# Reading an antibody interface on an AraC/XylS-type domain

The target is an HTH araC/xylS-type domain-containing protein from Hyphomicrobiales, and the sequence shown may be just one domain of it. The site is a mostly helical surface that includes a short loop and mixes hydrophobic, polar and positively charged side chains.

Target sequence: MSLRSFTRHFKKKTGTTFTQRLLNHRLAAAQRLLETSSCSIEQVADLAGFGSTVSLRQHFTRAFSISPASYRRQFKSSPISEAA

The binder is an antibody Fv with a heavy chain (HC) and a light chain (LC), each numbered sequentially.

Starting design: VH: QVQLVQSGAEVKKPGSSVKVSCKASGGTLENYVVGWVRQAPGQGLEWVGSVNVLFDFANYARKFQGRVTITADKSSNIAYMELTSLRFEDTAVYYCARIPIEPPPPGEDYDPEDMEVWGQGTTVTVSS VL: QSALTQPPSASGSPGQSVTISCTGTYNDIGGNDLVSWYQQHAGKVPKLMIFEVSNRPSGVPDRFSGSKSGNTASLTVSGLQAEDEADYYCSSEDYSINDWVFGGGTKLTVL

This is the structural model for those sequences.
Amino acid sequence: MSLRSFTRHFKKKTGTTFTQRLLNHRLAAAQRLLETSSCSIEQVADLAGFGSTVSLRQHFTRAFSISPASYRRQFKSSPISEAA
Amino acid sequence: QVQLVQSGAEVKKPGSSVKVSCKASGGTLENYVVGWVRQAPGQGLEWVGSVNVLFDFANYARKFQGRVTITADKSSNIAYMELTSLRFEDTAVYYCARIPIEPPPPGEDYDPEDMEVWGQGTTVTVSS
Amino acid sequence: QSALTQPPSASGSPGQSVTISCTGTYNDIGGNDLVSWYQQHAGKVPKLMIFEVSNRPSGVPDRFSGSKSGNTASLTVSGLQAEDEADYYCSSEDYSINDWVFGGGTKLTVL
Repeated sequence: MSLRSFTRHFKKKTGTTFTQRLLNHRLAAAQRLLETSSCSIEQVADLAGFGSTVSLRQHFTRAFSISPASYRRQFKSSPISEAA
Repeated sequence: QVQLVQSGAEVKKPGSSVKVSCKASGGTLENYVVGWVRQAPGQGLEWVGSVNVLFDFANYARKFQGRVTITADKSSNIAYMELTSLRFEDTAVYYCARIPIEPPPPGEDYDPEDMEVWGQGTTVTVSS
Repeated sequence: QSALTQPPSASGSPGQSVTISCTGTYNDIGGNDLVSWYQQHAGKVPKLMIFEVSNRPSGVPDRFSGSKSGNTASLTVSGLQAEDEADYYCSSEDYSINDWVFGGGTKLTVL
């Protein structure tokens, strides 16, 4: 079974690809780091597994329509972040 | 083949609200972004906002902040855009789009099923 | 008003090449690789032609190409055909206002 055939079969059975699942885990890790730490954007990219700030920024912005830095700023001023 | 079918045209009075639906068939909205773009008569395209369906995270263009709410129900495969306090200048065709966030594999074409797809548009007319 | 500047019109003869520019700032074009180009025929929905500066979606002919230099992105349509006559829009993220922005559009006429 080729990689493309496996990916299509996996997606048909699960509703997502393995690559997409990995990306979603990395995005969730980035959100948590942005919400709960003062790590630089470079540190967030490294710790969340993106490998570069360019990669983090592009994937995060594509996923959420907001940059990582703006997400952190927006989260810290949100009523949800104050409820804890 | 994925299709996005939007709710029908609406005529609204200034100060009222409109809620446009966007239903996917032949594919899912889960693991995608649903974006909303509008086009006033004879004008260009304007970004309204989006929702990441899996994360249930919405982001709105600054121009619409406070007046727009974008949601999605992954179980019903429907996304919604609600615009409140309607003004005459909100008269436009409103499009939804399903936007992939998965990068293409190295050296491979995008899967046609994962390409960006647009709904047919919903005309909203704000008139006295 | 549009944050990205496009010429309002462009034209070329069948078989020629035309380049449509999209000029912004470092905050929207120069500093990221999220530029997209859309084609819209009259009365139709927009169609994605280029994403991430230079990538073509499946089904888009290779005579459509994208690039950028500094704060200017470019869409080049080579081997012009009659069906290329449409409005073309660029888009990107503007980090200064945290919004996606579109250019004002370019009406391409095939002579």

All structures and binding effects here are computational predictions, not measurements. Each variant is made from, and compared with, the best design so far, called the parent. Binder residues carry HC or LC; all others belong to the target.

## The heavy-chain loops and their light-chain neighbors

Is the variant with HC N52D and LC L34V a weaker or stronger partner for the target? Much weaker, the prediction says. In the parent, HC Asn52 in CDR-H2 hydrogen-bonds to the Ala63 backbone and rests against Phe64, while LC Leu34 in CDR-L1 touches Gln58 and Thr61. The variant has no reliable placement. Aspartate cannot donate a hydrogen bond as asparagine can, and valine has less reach than leucine, so either mutation could be responsible.

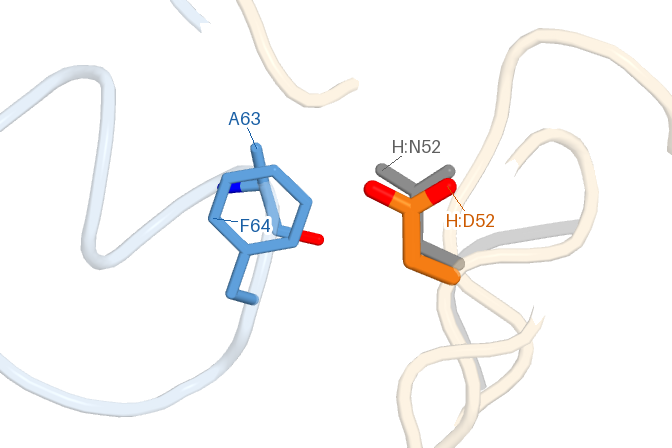
HC N52D near Ala63 and Phe64, with the variant laid onto the parent's pose, the old side chain gray, the new one orange and target residues blue. These views use one predicted model apiece and draw its polar contacts as dashes; some don't hold up in repeat predictions, and the text doesn't count them.

Does HC F55V raise, lower or preserve predicted binding? It lowers it sharply. The ring of HC Phe55 in CDR-H2 lies against Asn24, Leu27, Ala28, Gln31 and Phe64. With valine, the position of the Fv becomes uncertain. Valine is hydrophobic too, but probably too small to cover this patch.

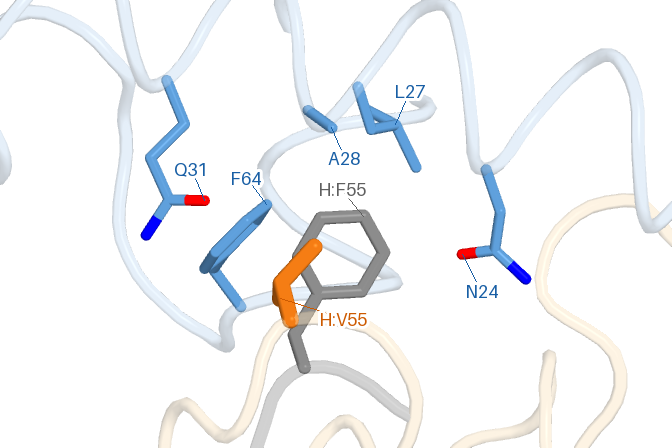
HC F55V beside Asn24, Leu27, Ala28, Gln31 and Phe64.

Do HC E102Y and LC N98I undermine what the parent does well? Yes, predicted binding falls. HC Glu102 in CDR-H3 hydrogen-bonds to Thr17 and touches Thr19 and Gln20, and LC Asn98 in CDR-L3 hydrogen-bonds to Ser70. No dependable arrangement emerges for the variant. Tyrosine may be too bulky, or isoleucine's lack of a polar group may matter; the pair cannot tell us which.

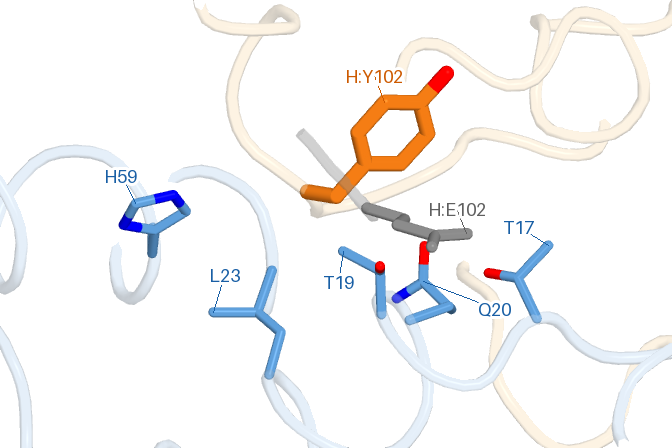
HC E102Y with Thr17, Thr19, Gln20, Leu23 and His59.

Is HC F55N a weaker or stronger partner? Far weaker, as modelled. A small polar amide replaces the ring that covers Leu27 and Phe64, and the complex is no longer well defined. Asparagine might seem a match for nearby Asn24 and Gln31, but it evidently cannot replace that broad nonpolar contact.

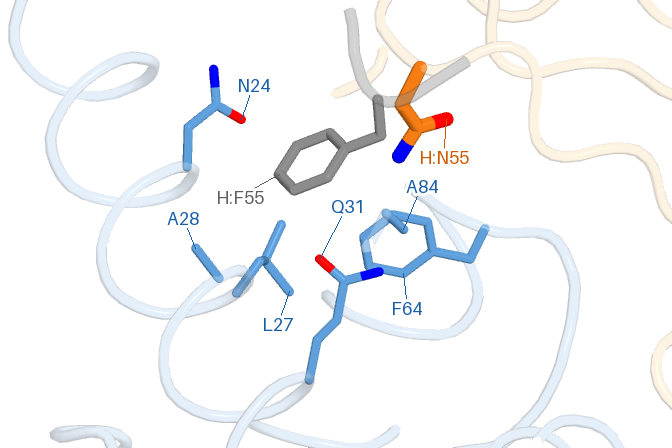
HC F55N among Asn24, Leu27, Ala28, Gln31 and Phe64.

Does HC I101D raise, lower or preserve binding? It lowers it greatly in the prediction. HC Ile101 in CDR-H3 hydrogen-bonds to Arg62 through its backbone and sets its side chain against Ala63. The aspartate variant has no trustworthy fit. Although Arg62 is positive, this side chain appears to occupy a nonpolar spot, where burying a charge is costly.

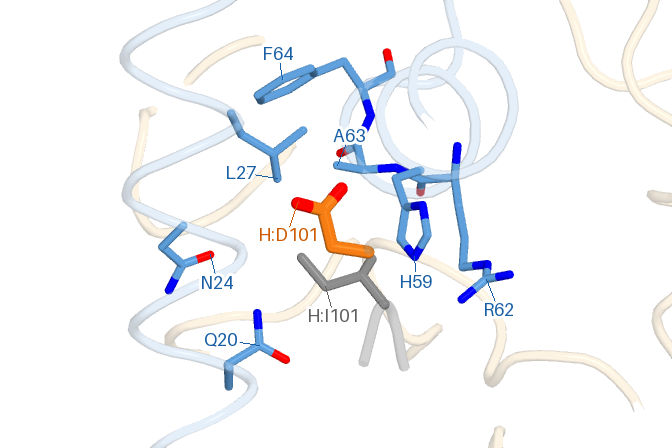
HC I101D, laid onto the parent's pose, near Leu27, Arg62, Ala63 and Phe64.

Do HC F55T and LC Y95L undermine the parent's strengths? Yes, computed binding drops steeply. The mutations remove two rings: HC Phe55 over Leu27 and Phe64, and LC Tyr95 in CDR-L3 against Arg57 and Ser67. The variant's orientation is unresolved. Losing HC Phe55 could be enough, given the earlier results, so this says little about LC Leu95.

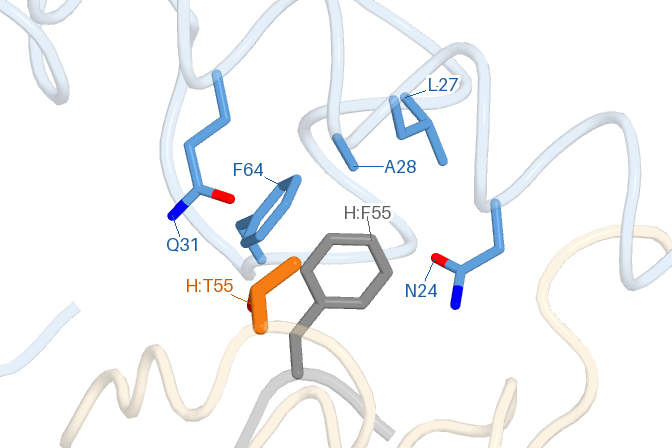
HC F55T facing Asn24, Leu27, Ala28, Gln31 and Phe64.

## CDR-H3 and CDR-H2 along the helices

Is HC Y110S a weaker or stronger partner? Stronger, by prediction. HC Tyr110 in CDR-H3 only grazes Arg62, and serine makes no lasting contact. Elsewhere, HC Glu102 gains a hydrogen bond to His59 and LC Tyr95 reaches Thr61. The benefit seems indirect, perhaps because shedding a bulky ring lets the loop settle differently. This variant becomes the parent.

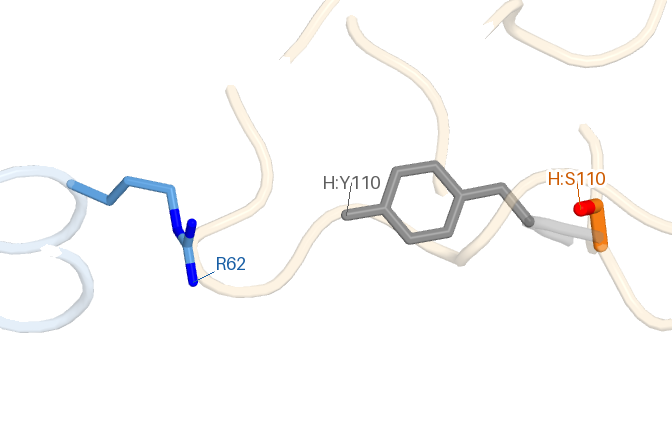
HC Y110S near Arg62.

Do HC E102P and HC P103G raise, lower or preserve predicted binding? They lower it severely. In this parent, HC Glu102 has its bond to His59 and a salt bridge with Arg62, while HC Pro103 leans on Arg62. The variant cannot be placed with confidence. Proline restricts the backbone and glycine loosens it, so together they may reshape CDR-H3 as well as remove those contacts.

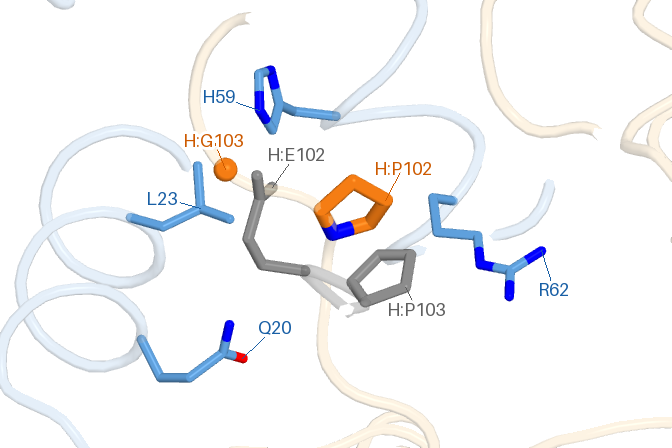
HC E102P and HC P103G with Gln20, Leu23, His59 and Arg62.

Does HC F55N undermine what the parent does well now that it carries HC Ser110? Yes, the predicted loss is again large. HC Phe55 still spans the patch around Leu27 and Phe64, and asparagine again leaves the binding mode uncertain. The change in CDR-H3 does not appear to reduce reliance on this ring.

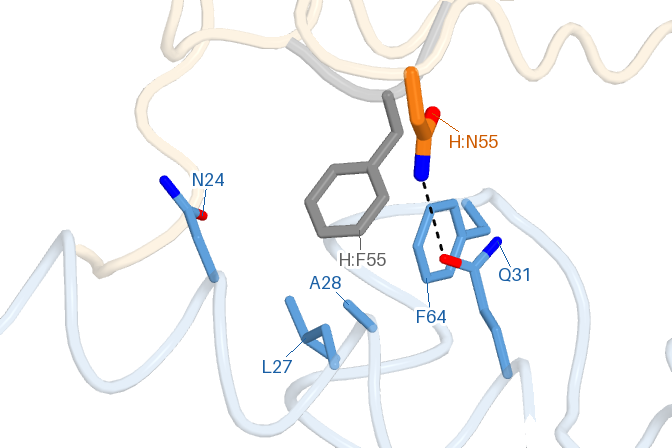
HC F55N against Asn24, Leu27, Ala28, Gln31 and Phe64.

Is HC I101V a weaker or stronger partner? Neither, the modelling suggests. Valine keeps the contact with Ala63 and touches Leu23, although isoleucine's backbone bond to Arg62 is no longer seen. Set beside the aspartate result, this suggests that nonpolar character matters more here than exact size. The parent keeps isoleucine.

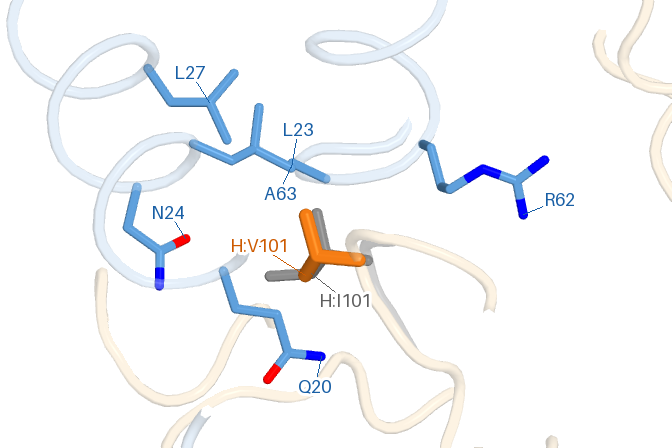
HC I101V near Leu23, Leu27, Arg62 and Ala63.

Do HC P100E and HC E102L raise, lower or preserve binding? They roughly preserve it, as computed. HC Pro100 has no steady contact, whereas HC Glu100 bonds to Arg62 through its backbone. HC Leu102 gives up glutamate's links to His59 and Arg62 and nestles against Thr19, Gln20 and Leu23. Gains and losses may cancel, and neither mutation is carried forward from this variant.

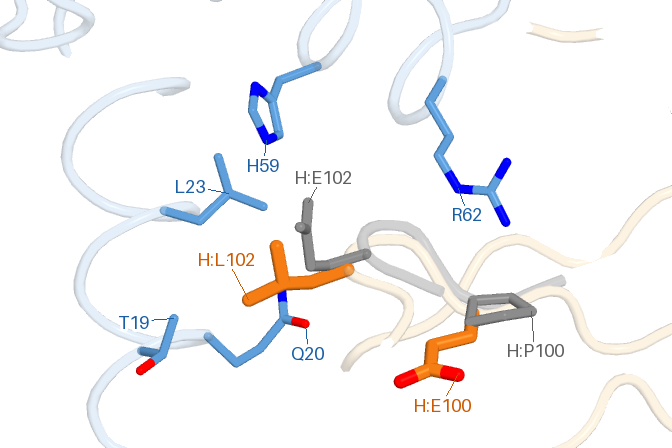
HC P100E and HC E102L with Thr19, Gln20, Leu23, His59 and Arg62.

Does HC N59G undermine the parent's hold on the target? Yes, predicted binding is far poorer. HC Asn59 in CDR-H2 sits against Ser65 and hydrogen-bonds to its backbone. Glycine has no side chain to do either, and no convincing complex results. Lost contact and added backbone flexibility are both plausible causes.

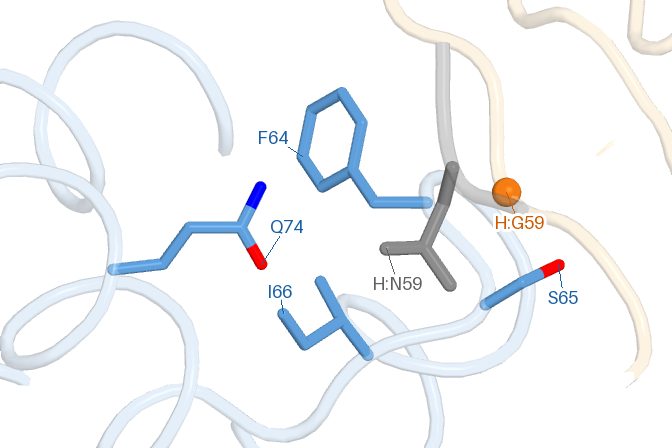
HC N59G beside Phe64, Ser65, Ile66 and Gln74.

## The light chain around Gln58 and Thr61

Is LC D33Y a weaker or stronger partner? Apparently neither, in the prediction. LC Asp33 in CDR-L1 just brushes Gln58, and tyrosine does no more, while LC Tyr95 loses its contact with Thr61. The position seems too peripheral for a larger side chain to help. The parent is unchanged.

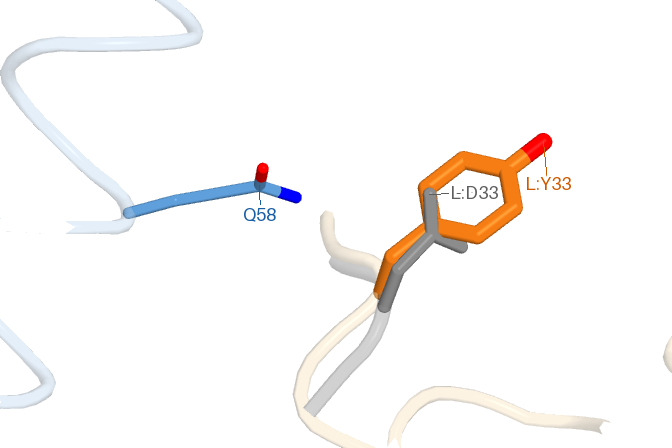
LC D33Y next to Gln58.

Does LC E93S raise, lower or preserve predicted binding? It raises it greatly. LC Glu93 in CDR-L3 presses against Thr61 without making a salt bridge or hydrogen bond to the target. Serine hardly reaches Thr61, but LC Trp100 now contacts it. A likely explanation is that the interface is rid of a partly buried charge with no target partner. This variant becomes the parent.

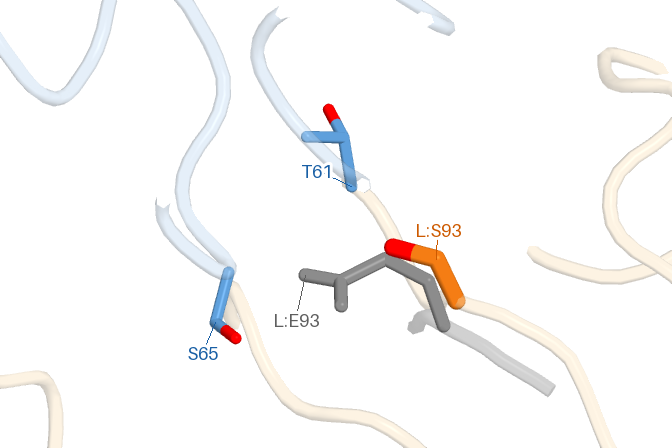
LC E93S by Thr61 and Ser65.

Do HC E102L and LC S93F undermine what this parent does well? No, they are predicted to build on it. HC Glu102, here touching Leu23 and bonded to His59, gives way to a leucine lying along Thr19, Gln20 and Leu23. LC Phe93 reaches Thr61, Ser65 and Ile66, well beyond serine's faint contact. LC Tyr95 also gains a hydrogen bond to Thr61 and contact with Ser67, while LC Asn98 leaves Ile66. Both new side chains add uncharged contact surface, but neither can be credited alone. Both pass into the new parent.

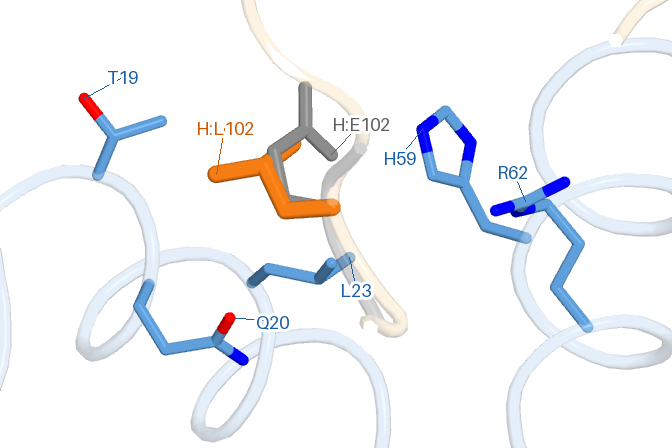
HC E102L with Thr19, Gln20, Leu23, His59 and Arg62.

## Contacts near Arg62, Ser65 and Leu23

Is the variant with HC P100T and LC Y95F a weaker or stronger partner? The prediction is about level. In this parent, the HC Pro100 backbone bonds to Arg62, which threonine only skims. LC Phe95 keeps tyrosine's contacts with Arg57, Thr61 and Ser67 but lacks the hydroxyl that bonds to Thr61. The HC Asn31 backbone gains a bond to Gln20, so the two lost bonds may be minor or offset. Neither mutation is kept.

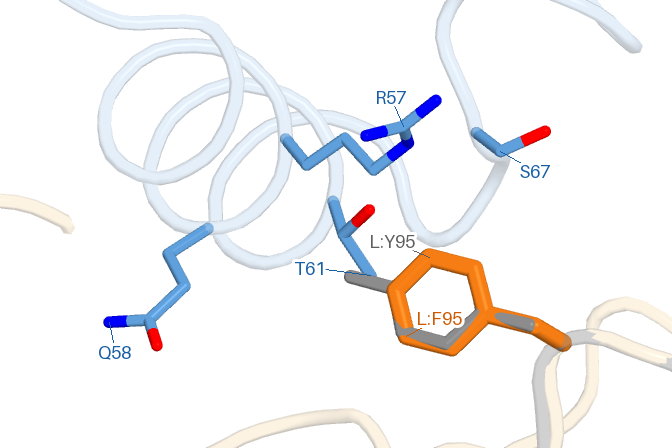
LC Y95F against Arg57, Gln58, Thr61 and Ser67.

Does HC S50A raise, lower or preserve binding? It is predicted to preserve it. HC Ser50 in CDR-H2 hydrogen-bonds to Ser65, which alanine scarcely touches. HC Asn59 regains a bond to the Ser65 backbone and may compensate. The parent keeps serine.

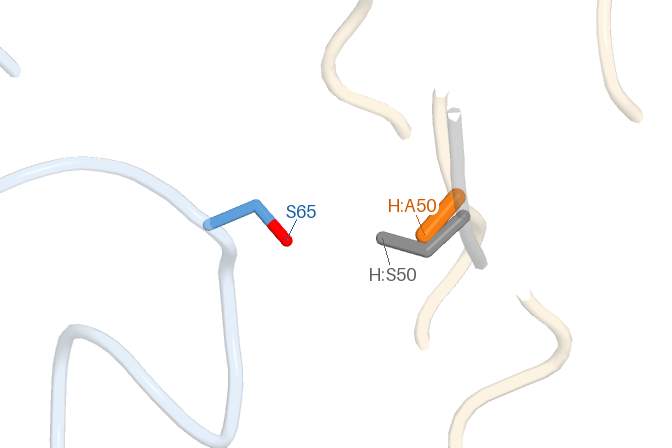
HC S50A near Ser65.

Does HC L102N undermine the parent's strengths? No, it keeps pace in computed binding. Asparagine retains leucine's contact with Leu23 but loses Thr19 and Gln20, while HC Ile101 picks up Gln20. This position apparently does not require a hydrophobic side chain. Leucine stays.

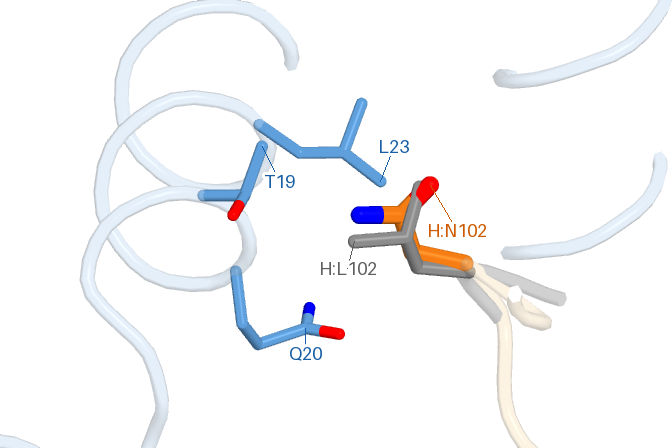
HC L102N beside Thr19, Gln20 and Leu23.

## The whole interface

The best design overall carries HC Y110S, HC E102L and LC E93F, the last reached by way of serine. It is predicted to bind far better than the starting design, with a confidently modelled interface.

Final design: VH: QVQLVQSGAEVKKPGSSVKVSCKASGGTLENYVVGWVRQAPGQGLEWVGSVNVLFDFANYARKFQGRVTITADKSSNIAYMELTSLRFEDTAVYYCARIPILPPPPGEDSDPEDMEVWGQGTTVTVSS VL: QSALTQPPSASGSPGQSVTISCTGTYNDIGGNDLVSWYQQHAGKVPKLMIFEVSNRPSGVPDRFSGSKSGNTASLTVSGLQAEDEADYYCSSFDYSINDWVFGGGTKLTVL

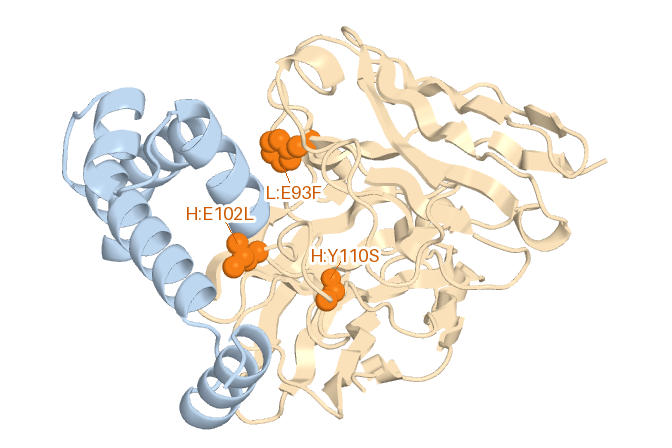
The final complex, with the target pale blue, the binder pale orange and side chains that differ from the start shown as orange spheres.

The predictions favor a large aromatic side chain at HC 55, covering the patch around Leu27 and Phe64, and a branched nonpolar one, isoleucine or valine, at HC 101 near Leu23 and Ala63. They also favor keeping HC Asn59 against Ser65. At LC 93 they favor an uncharged residue by Thr61, with phenylalanine in the best combination, and at HC 110 they prefer serine to tyrosine.

HC Asn52, HC Pro103, LC Leu34, LC Asn98 and a ring at LC 95 are prudent to retain, though they change only in pairs. The final model also has salt bridges from HC Asp114 to Lys11 and from LC Glu52 to Arg62, which no mutation probes. There is some latitude at HC 50, HC 100 and LC 33, and HC 102 accommodates glutamate, leucine or asparagine.

The predictions argue against shrinking HC Phe55, placing glycine at HC 59, or combining proline at HC 102 with glycine at HC 103. Despite the target's positive charges, they also disfavor aspartate at HC 101 and glutamate at LC 93, where the side chains meet uncharged surface.